Client: A phenylalanine sits on one of the target's helices, offering an aromatic surface to a binder. The protein is a GFO/IDH/MocA-like oxidoreductase domain-containing protein from Actinomycetota, possibly just one domain of it.

The target sequence is: MNRAQGHAVFAYNNTDPQNIRNIAELGGGALMDIGCYPINVARMMFDAEPSDVHASIRRHPDFGTDVLTSAILDFDGRHATLTCSTQLEPDQRVHLLGTEGRLLVEIPFNIPPDQPTRILHTAGGTPPTAPRTEVIEVPAANQYRIQGELFSRAIRDGSPVPTPPDDALANMSVIERIFAIGDR

My starting minibinder, 72 residues long, is: EKIFFHKEIKNDDEDDIDFLVFSLYTDDDDGTIDYVLRIELRDKDGNILGEEYIVSDDYKLILVQYKLFFGI

This is the structural model for those sequences.
Amino acid sequence: MNRAQGHAVFAYNNTDPQNIRNIAELGGGALMDIGCYPINVARMMFDAEPSDVHASIRRHPDFGTDVLTSAILDFDGRHATLTCSTQLEPDQRVHLLGTEGRLLVEIPFNIPPDQPTRILHTAGGTPPTAPRTEVIEVPAANQYRIQGELFSRAIRDGSPVPTPPDDALANMSVIERIFAIGDR
Amino acid sequence: EKIFFHKEIKNDDEDDIDFLVFSLYTDDDDGTIDYVLRIELRDKDGNILGEEYIVSDDYKLILVQYKLFFGI
């Protein structure tokens, strides 16, 4: 599957005004809390930073956090789109569309540690109403344990921690561009 | 000093580390506000086996950095 086009959704429904996800000064709002992951996936899949950004944002009238944020990240003619929300029915997915087929990652972000997950590969040349789809089952893995072990070893060894700040700066730059364009 | 974020993640390391504990707080002793993310490695009894600090005047950047790595 080539990196011709990507689409991502990440949503949950939380209206509690005391939950940190709804408090802007604590990093709340859809884009900061969950939209950061689709952005990072797009940058990784295209191995680039977006050359252009388009966005639309709806903010909670009382909390001030973004409750619905949609963006188009342009990577020199290749597009990644994302929608994230704090007040929609829970959902997540990444859909990669190429000239030879498509991949759907059913649980790309909040992966359960004790269940397998699925990637659906739909072969090119099949009609949309009768797709030929292969299920790729990904075995259960506790990503928090794996990343925690890597981090723990770095600290115990006095080695550099594996959380590169330049990548975080680049990701935050996209977040800021989305806010700047969407708040117009 | 204010604590903005505190989270424990179970880390079933077979040998000795059972938890990663994250605390994000302010440090303002000299009138300059810094944000500190403290990461502690703890055993099953809660003893701190190691720790790391990240300091910044931009806590949202710190938060994004660790969210991307840990998925928290």

Consultant: That residue is target F151. Every structure and binding outcome here is computed, and nothing is measured. Mutations always refer to the binder, and residues numbered above 72 always belong to the target. Your starting design, which has no reliable predicted placement, is the first incumbent, meaning the best design so far.

Client: What happens with N11->V in a loop, plus Q65->I and K67->Y in the helix?

Consultant: The variant ranks worse. It trades polar side chains for more hydrophobic ones, but neither version docks convincingly, so contacts cannot explain the result.

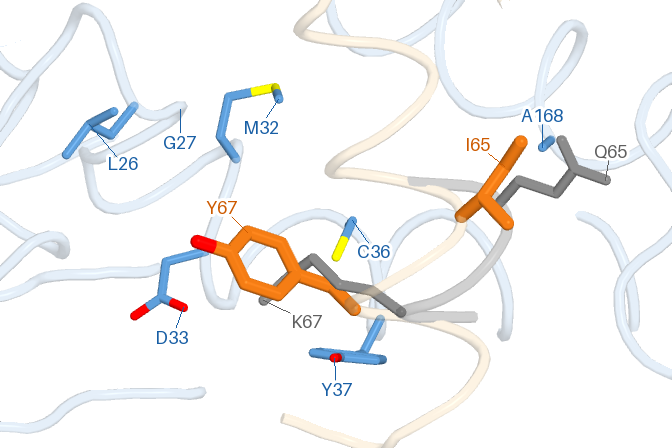
K67->Y and Q65->I are shown near target M32, D33 and Y37, with old side chains gray, new ones orange and target residues blue. Dashes in these pictures mark polar contacts in a single prediction; some don't hold up in repeat predictions, and the text doesn't count them.

Client: And the same helix mutations with Y53->V, in the fourth strand?

Consultant: The calculation disfavors this too, again without a dependable pose. Both rounds share Q65->I and K67->Y, which casts suspicion on that pair without isolating either.

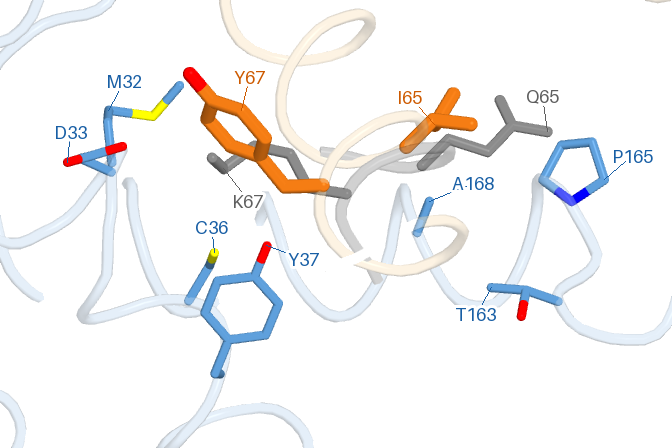
K67->Y and Q65->I appear with target D33, Y37, T163 and A168.

Client: What about K10->P alone, in the first strand?

Consultant: It ranks better and becomes the incumbent. The binder now has a credible pose, although the proline makes no consistent target contact. Proline restricts the backbone, so it may help indirectly by shaping the following loop.

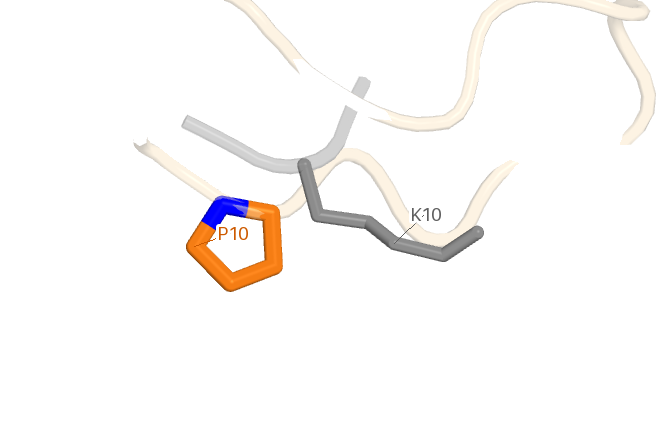
K10->P is shown with no target residue close enough to draw.

Client: From there, how do F4->Y in the first strand and Q65->L and F69->Y in the helix fare?

Consultant: Binding becomes less likely, by the model. In the incumbent, binder F4 rests on target L26, binder Q65 hydrogen-bonds to T163, and binder F69 lies against Q147, F151 and P162. Adding hydroxyls to the rings and removing the amide leaves no trustworthy pose, and the blame cannot be divided.

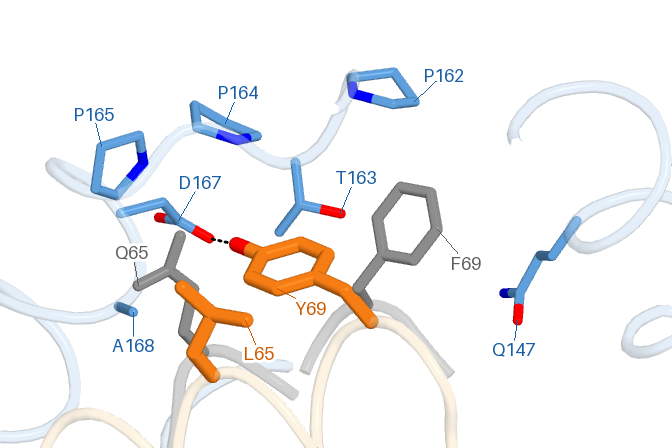
F69->Y and Q65->L are drawn beside target Q147, P162, T163 and A168.

Client: Suppose the round combines N11->V, K67->Y, F69->N and, at the tail, I72->P?

Consultant: That set ranks worse, and its placement becomes uncertain. The incumbent's K67 forms a salt bridge with target D33 and lies against target Y37. Tyrosine cannot supply that charge, a plausible cost, though the other mutations also alter residues that touch the target.

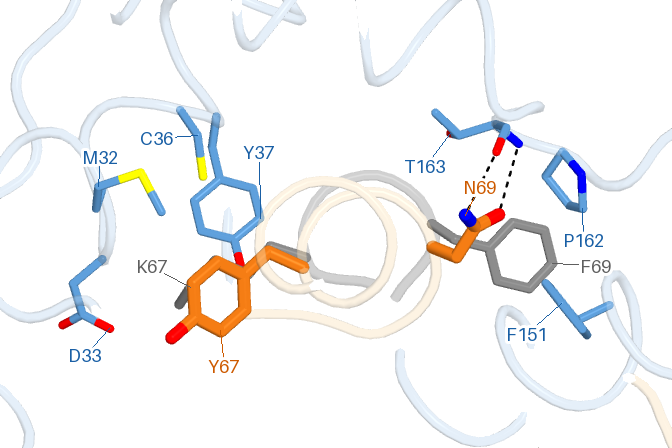
K67->Y and F69->N appear among target D33, Y37, F151 and T163.

Client: How about L63->I in the helix and G71->A in the tail?

Consultant: Predicted affinity decreases sharply, and no reliable pose remains. Binder L63 only grazes target L26 and G27, while binder G71 brushes target Y37, F109, Q143 and Y144. Such light contacts explain little. Perhaps branched isoleucine suits the helix less well, or the tail benefits from glycine's flexibility.

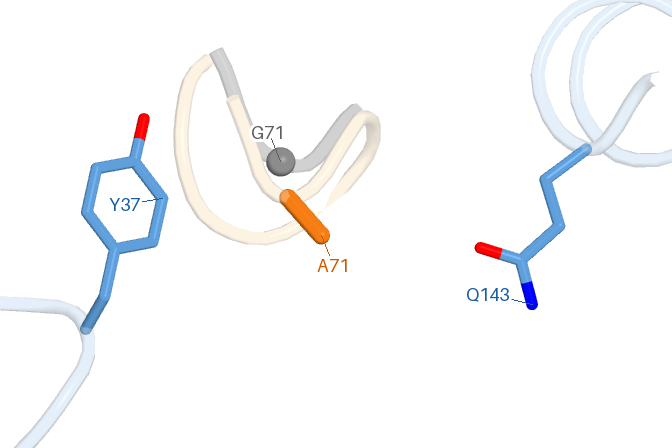
G71->A is shown next to target Y37 and Q143.

Client: What does E52->Y, in the fourth strand, do alongside I72->P?

Consultant: The modelled interaction gets stronger, and both are carried forward. Binder Y52 meets I155 and V161 as the glutamate does, but a ring probably suits those hydrophobic residues better than a charge. Binder I72 leans on Y144, with a backbone hydrogen bond to target Y37. Proline instead nestles among target F10, Y37, F109 and N110, with a backbone bond to Y144. Either mutation could drive the gain.

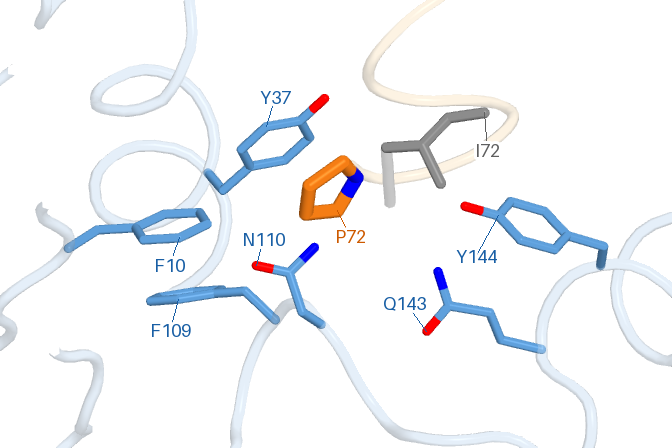
I72->P is drawn with target F10, Y37, F109, N110 and Y144.

Client: And Q65->L by itself?

Consultant: It is disfavored by the calculation. Both side chains touch A168, but leucine cannot make glutamine's hydrogen bond to the T163 backbone. That loss is the likeliest cost in this setting.

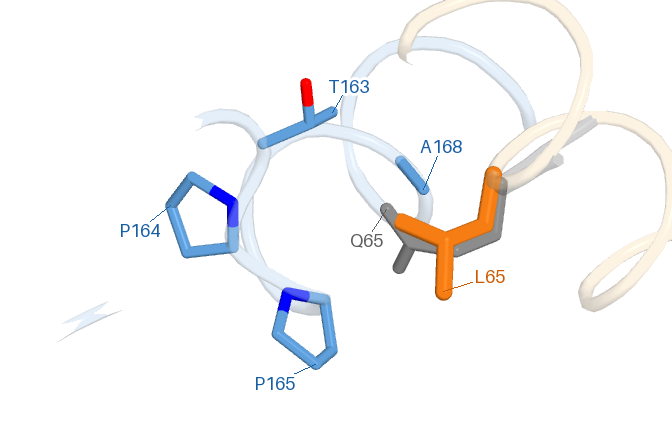
Q65->L appears beside target T163, P164, P165 and A168.

Client: What if Q65->L comes with F69->Y and the strand mutation I54->M?

Consultant: The design ranks far worse. Methionine keeps the contact with P165, while leucine again gives up the T163 bond. Tyrosine stays on F151 and bonds to the T163 backbone, but loses phenylalanine's contact with V161. A new hydrogen bond evidently does not guarantee a better prediction, and the contacts do not fully explain so large a drop.

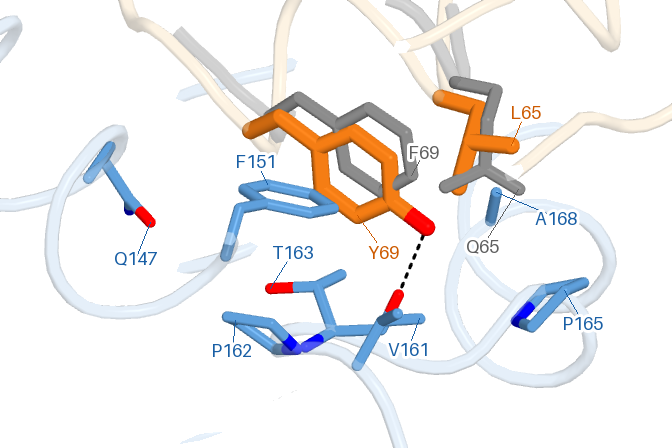
F69->Y and Q65->L are shown with target Q147, F151, V161 and T163.

Client: Next are N11->V and D12->N in the loop, with F69->N.

Consultant: Predicted affinity increases, giving a new incumbent. Valine exchanges a hydrogen bond to S152 for packing against G148 and E149. Binder position 12 loses its salt bridge with R145 but gains a backbone hydrogen bond to E149. Binder N69 still touches F151 and adds a bond to the T163 backbone, which a compact amide may reach comfortably. N11->V and F69->N also belong to an earlier losing set, so their company seems to matter.

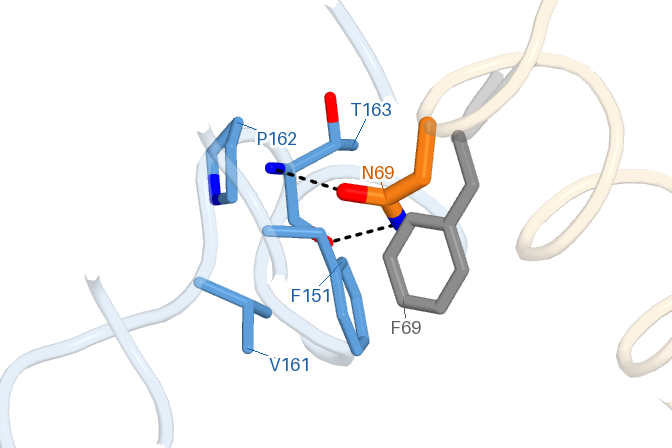
F69->N is drawn against target F151, V161, P162 and T163.

Client: What happens on restoring the original residues with N69->F and P72->I?

Consultant: The modelled interaction gets much weaker. Phenylalanine packs more widely but lacks asparagine's bond to T163, and isoleucine gives up proline's packing on target F10, Y37, F109 and N110. The binder's loop also loses its contacts with E149. This supports keeping binder N69 and P72, without separating their contributions.

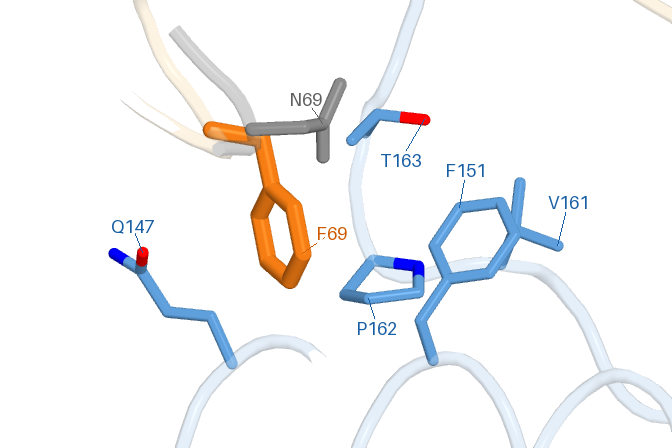
N69->F appears with target Q147, F151, P162 and T163.

Client: How does a round with D13->L and E14->D in the loop, plus I54->V and Q65->L, turn out?

Consultant: The calculation favors it, and all four join the incumbent. Binder D13's salt bridge with R153 gives way to leucine lying along S152, R153 and R156, plausibly using the arginines' hydrocarbon stems. Binder D14 forms a salt bridge with R156, where the longer glutamate has no stable contact. Binder V54 only brushes P165, and binder L65 keeps glutamine's contacts with P165 and A168. Since Q65->L alone loses in an earlier background, it may be a passenger here.

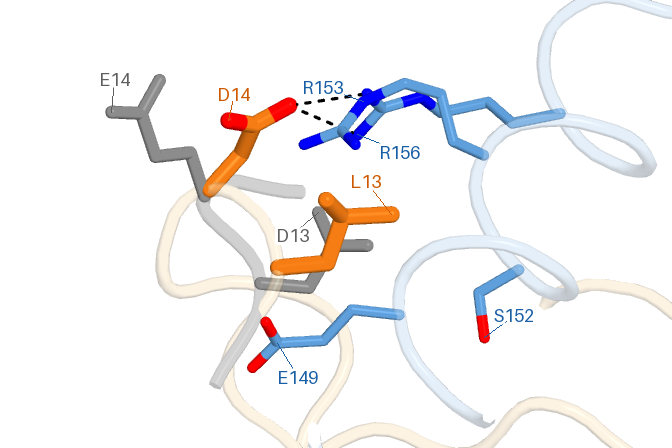
D13->L and E14->D are shown beside target E149, S152, R153 and R156.

Client: What about K60->A, L65->M and K67->E, all in the helix?

Consultant: By the model, this variant is less likely to bind. Alanine keeps M172 but loses target M32, while methionine extends onto T163 and P164. Glutamate hydrogen-bonds to target Y37, yet replaces the salt bridge to target D33 with two neighboring negative charges. That repulsion is the clearest suspect.

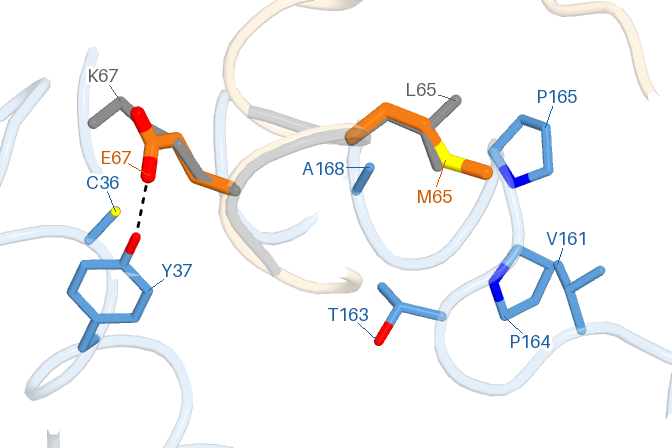
L65->M and K67->E are drawn with target Y37, T163, P165 and A168.

Client: And L20->E in the second strand, with L63->I and N69->E?

Consultant: It ranks far worse and has no dependable placement. In the incumbent, binder L20 covers G148 and binder N69 sits against F151, so the glutamates may bury unpaired charges. L63->I, at a position with only glancing contacts, now features in two large losses, though never alone.

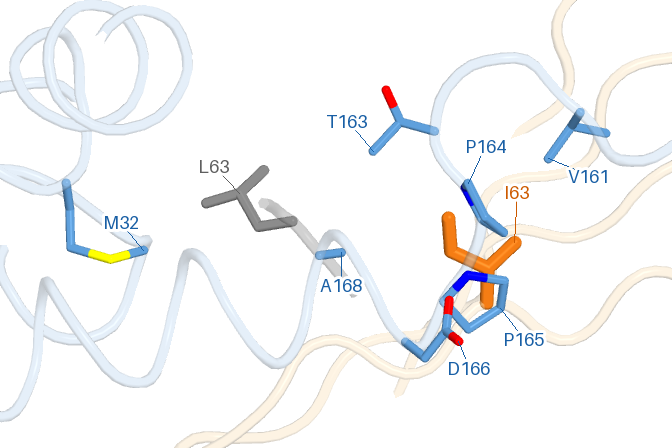
L63->I is shown with the variant laid onto the earlier design's pose, with target M32, T163, P165 and A168 drawn.

Client: What comes of V11->Y, N12->Y, F19->G and Y52->E?

Consultant: They are heavily disfavored. Binder Y11 gains hydrogen bonds to G148 and S152, but binder Y12 loses the backbone bond to E149. Binder E52 keeps only I155, giving up F151 and V161. Binder position 19 has no consistent target contact either way, although glycine there could destabilize the fold.

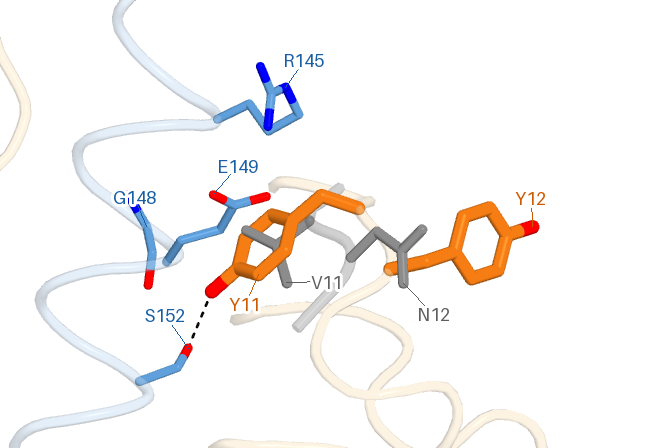
V11->Y and N12->Y appear alongside target R145, G148, E149 and S152.

Client: How about L13->N with I39->M, in the third strand?

Consultant: Predicted affinity decreases steeply. Methionine preserves isoleucine's contact with F151, but asparagine merely skims E149 and S152, abandoning leucine's packing on the arginines. Binder D14's salt bridge with R156 also disappears. The loop mutation therefore looks the more likely cause.

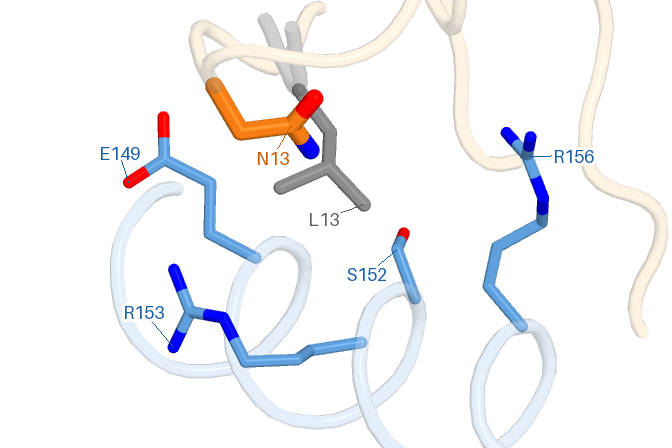
L13->N is drawn near target E149, S152, R153 and R156.

Client: What does Y52->H do alone?

Consultant: It makes binding much less likely, by the model. Histidine retains I155 but loses F151 and V161. This single mutation isolates the position, and suggests that a smaller, more polar ring cannot cover the hydrophobic patch as tyrosine does. The results with glutamate fit that reading.

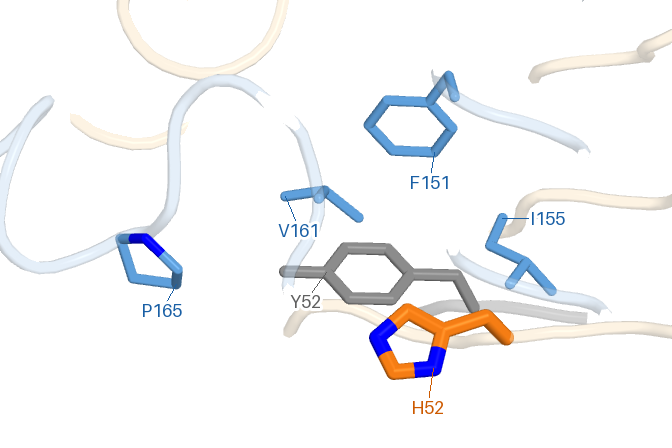
Y52->H is shown with target F151, I155, V161 and P165.

Client: And N12->R in the loop, Y59->W in the helix and G71->Y in the tail?

Consultant: The modelled interaction gets weaker. Arginine keeps the backbone bond to E149, and tryptophan spreads from target L26 onto target E25 and G27. Binder Y71 retains the backbone bonds to Q143 and Q147, packs against target Y37 and F109, and hydrogen-bonds to target N40, while binder P72 loses F109. Contacts mostly grow, so they do not explain the decline, though crowding at the tail is possible.

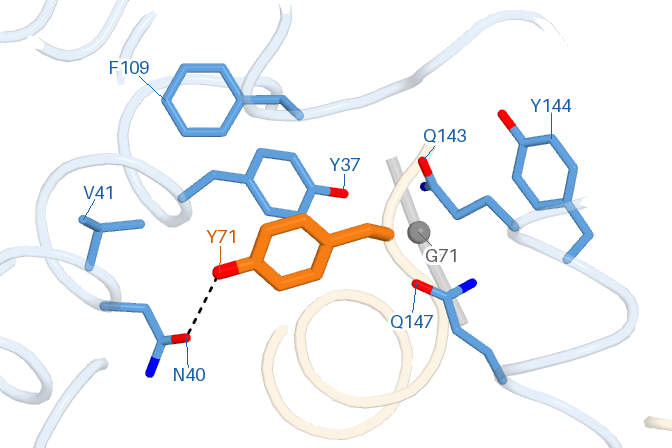
G71->Y appears among target Y37, N40, F109, Q143 and Q147.

Client: Which design comes out best overall?

Consultant: The incumbent from the round that introduces D13->L. It ranks far better than the start and has a confidently predicted interface. It carries K10->P, N11->V, D12->N, D13->L, E14->D, E52->Y, I54->V, Q65->L, F69->N and I72->P.

Its sequence is: EKIFFHKEIPVNLDDDIDFLVFSLYTDDDDGTIDYVLRIELRDKDGNILGEYYVVSDDYKLILVLYKLNFGP

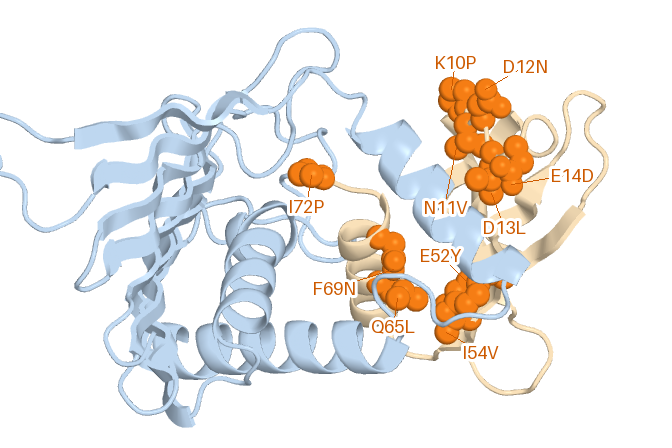
The whole final complex is shown with the target pale blue, the binder pale orange and side chains that differ from the start as orange spheres.

Client: So what does this target want from a binder?

Consultant: The predictions favor hydrophobic cover over target F151, I155 and V161. Tyrosine at binder position 52 has the most direct support, with binder I39, L41 and F70 covering the same patch. Along the binder's helix, they favor a positive K67 facing target D33, a compact polar N69 bonding to the T163 backbone, and nonpolar side chains at 61, 64 and 68. At the binder's tail, they favor glycine at 71 and proline at 72, the latter against the target's aromatic cluster. After binder P10, the preferred loop has valine at 11, leucine at 13 along the target's arginines, and aspartate at 14 beside R156.

The predictions argue against histidine or glutamate at binder position 52 and, less certainly because the mutations come in groups, against acids at 20, 67 or 69, asparagine at 13, isoleucine at 63 and anything larger than glycine at 71. Extra contacts alone are a poor guide to predicted affinity.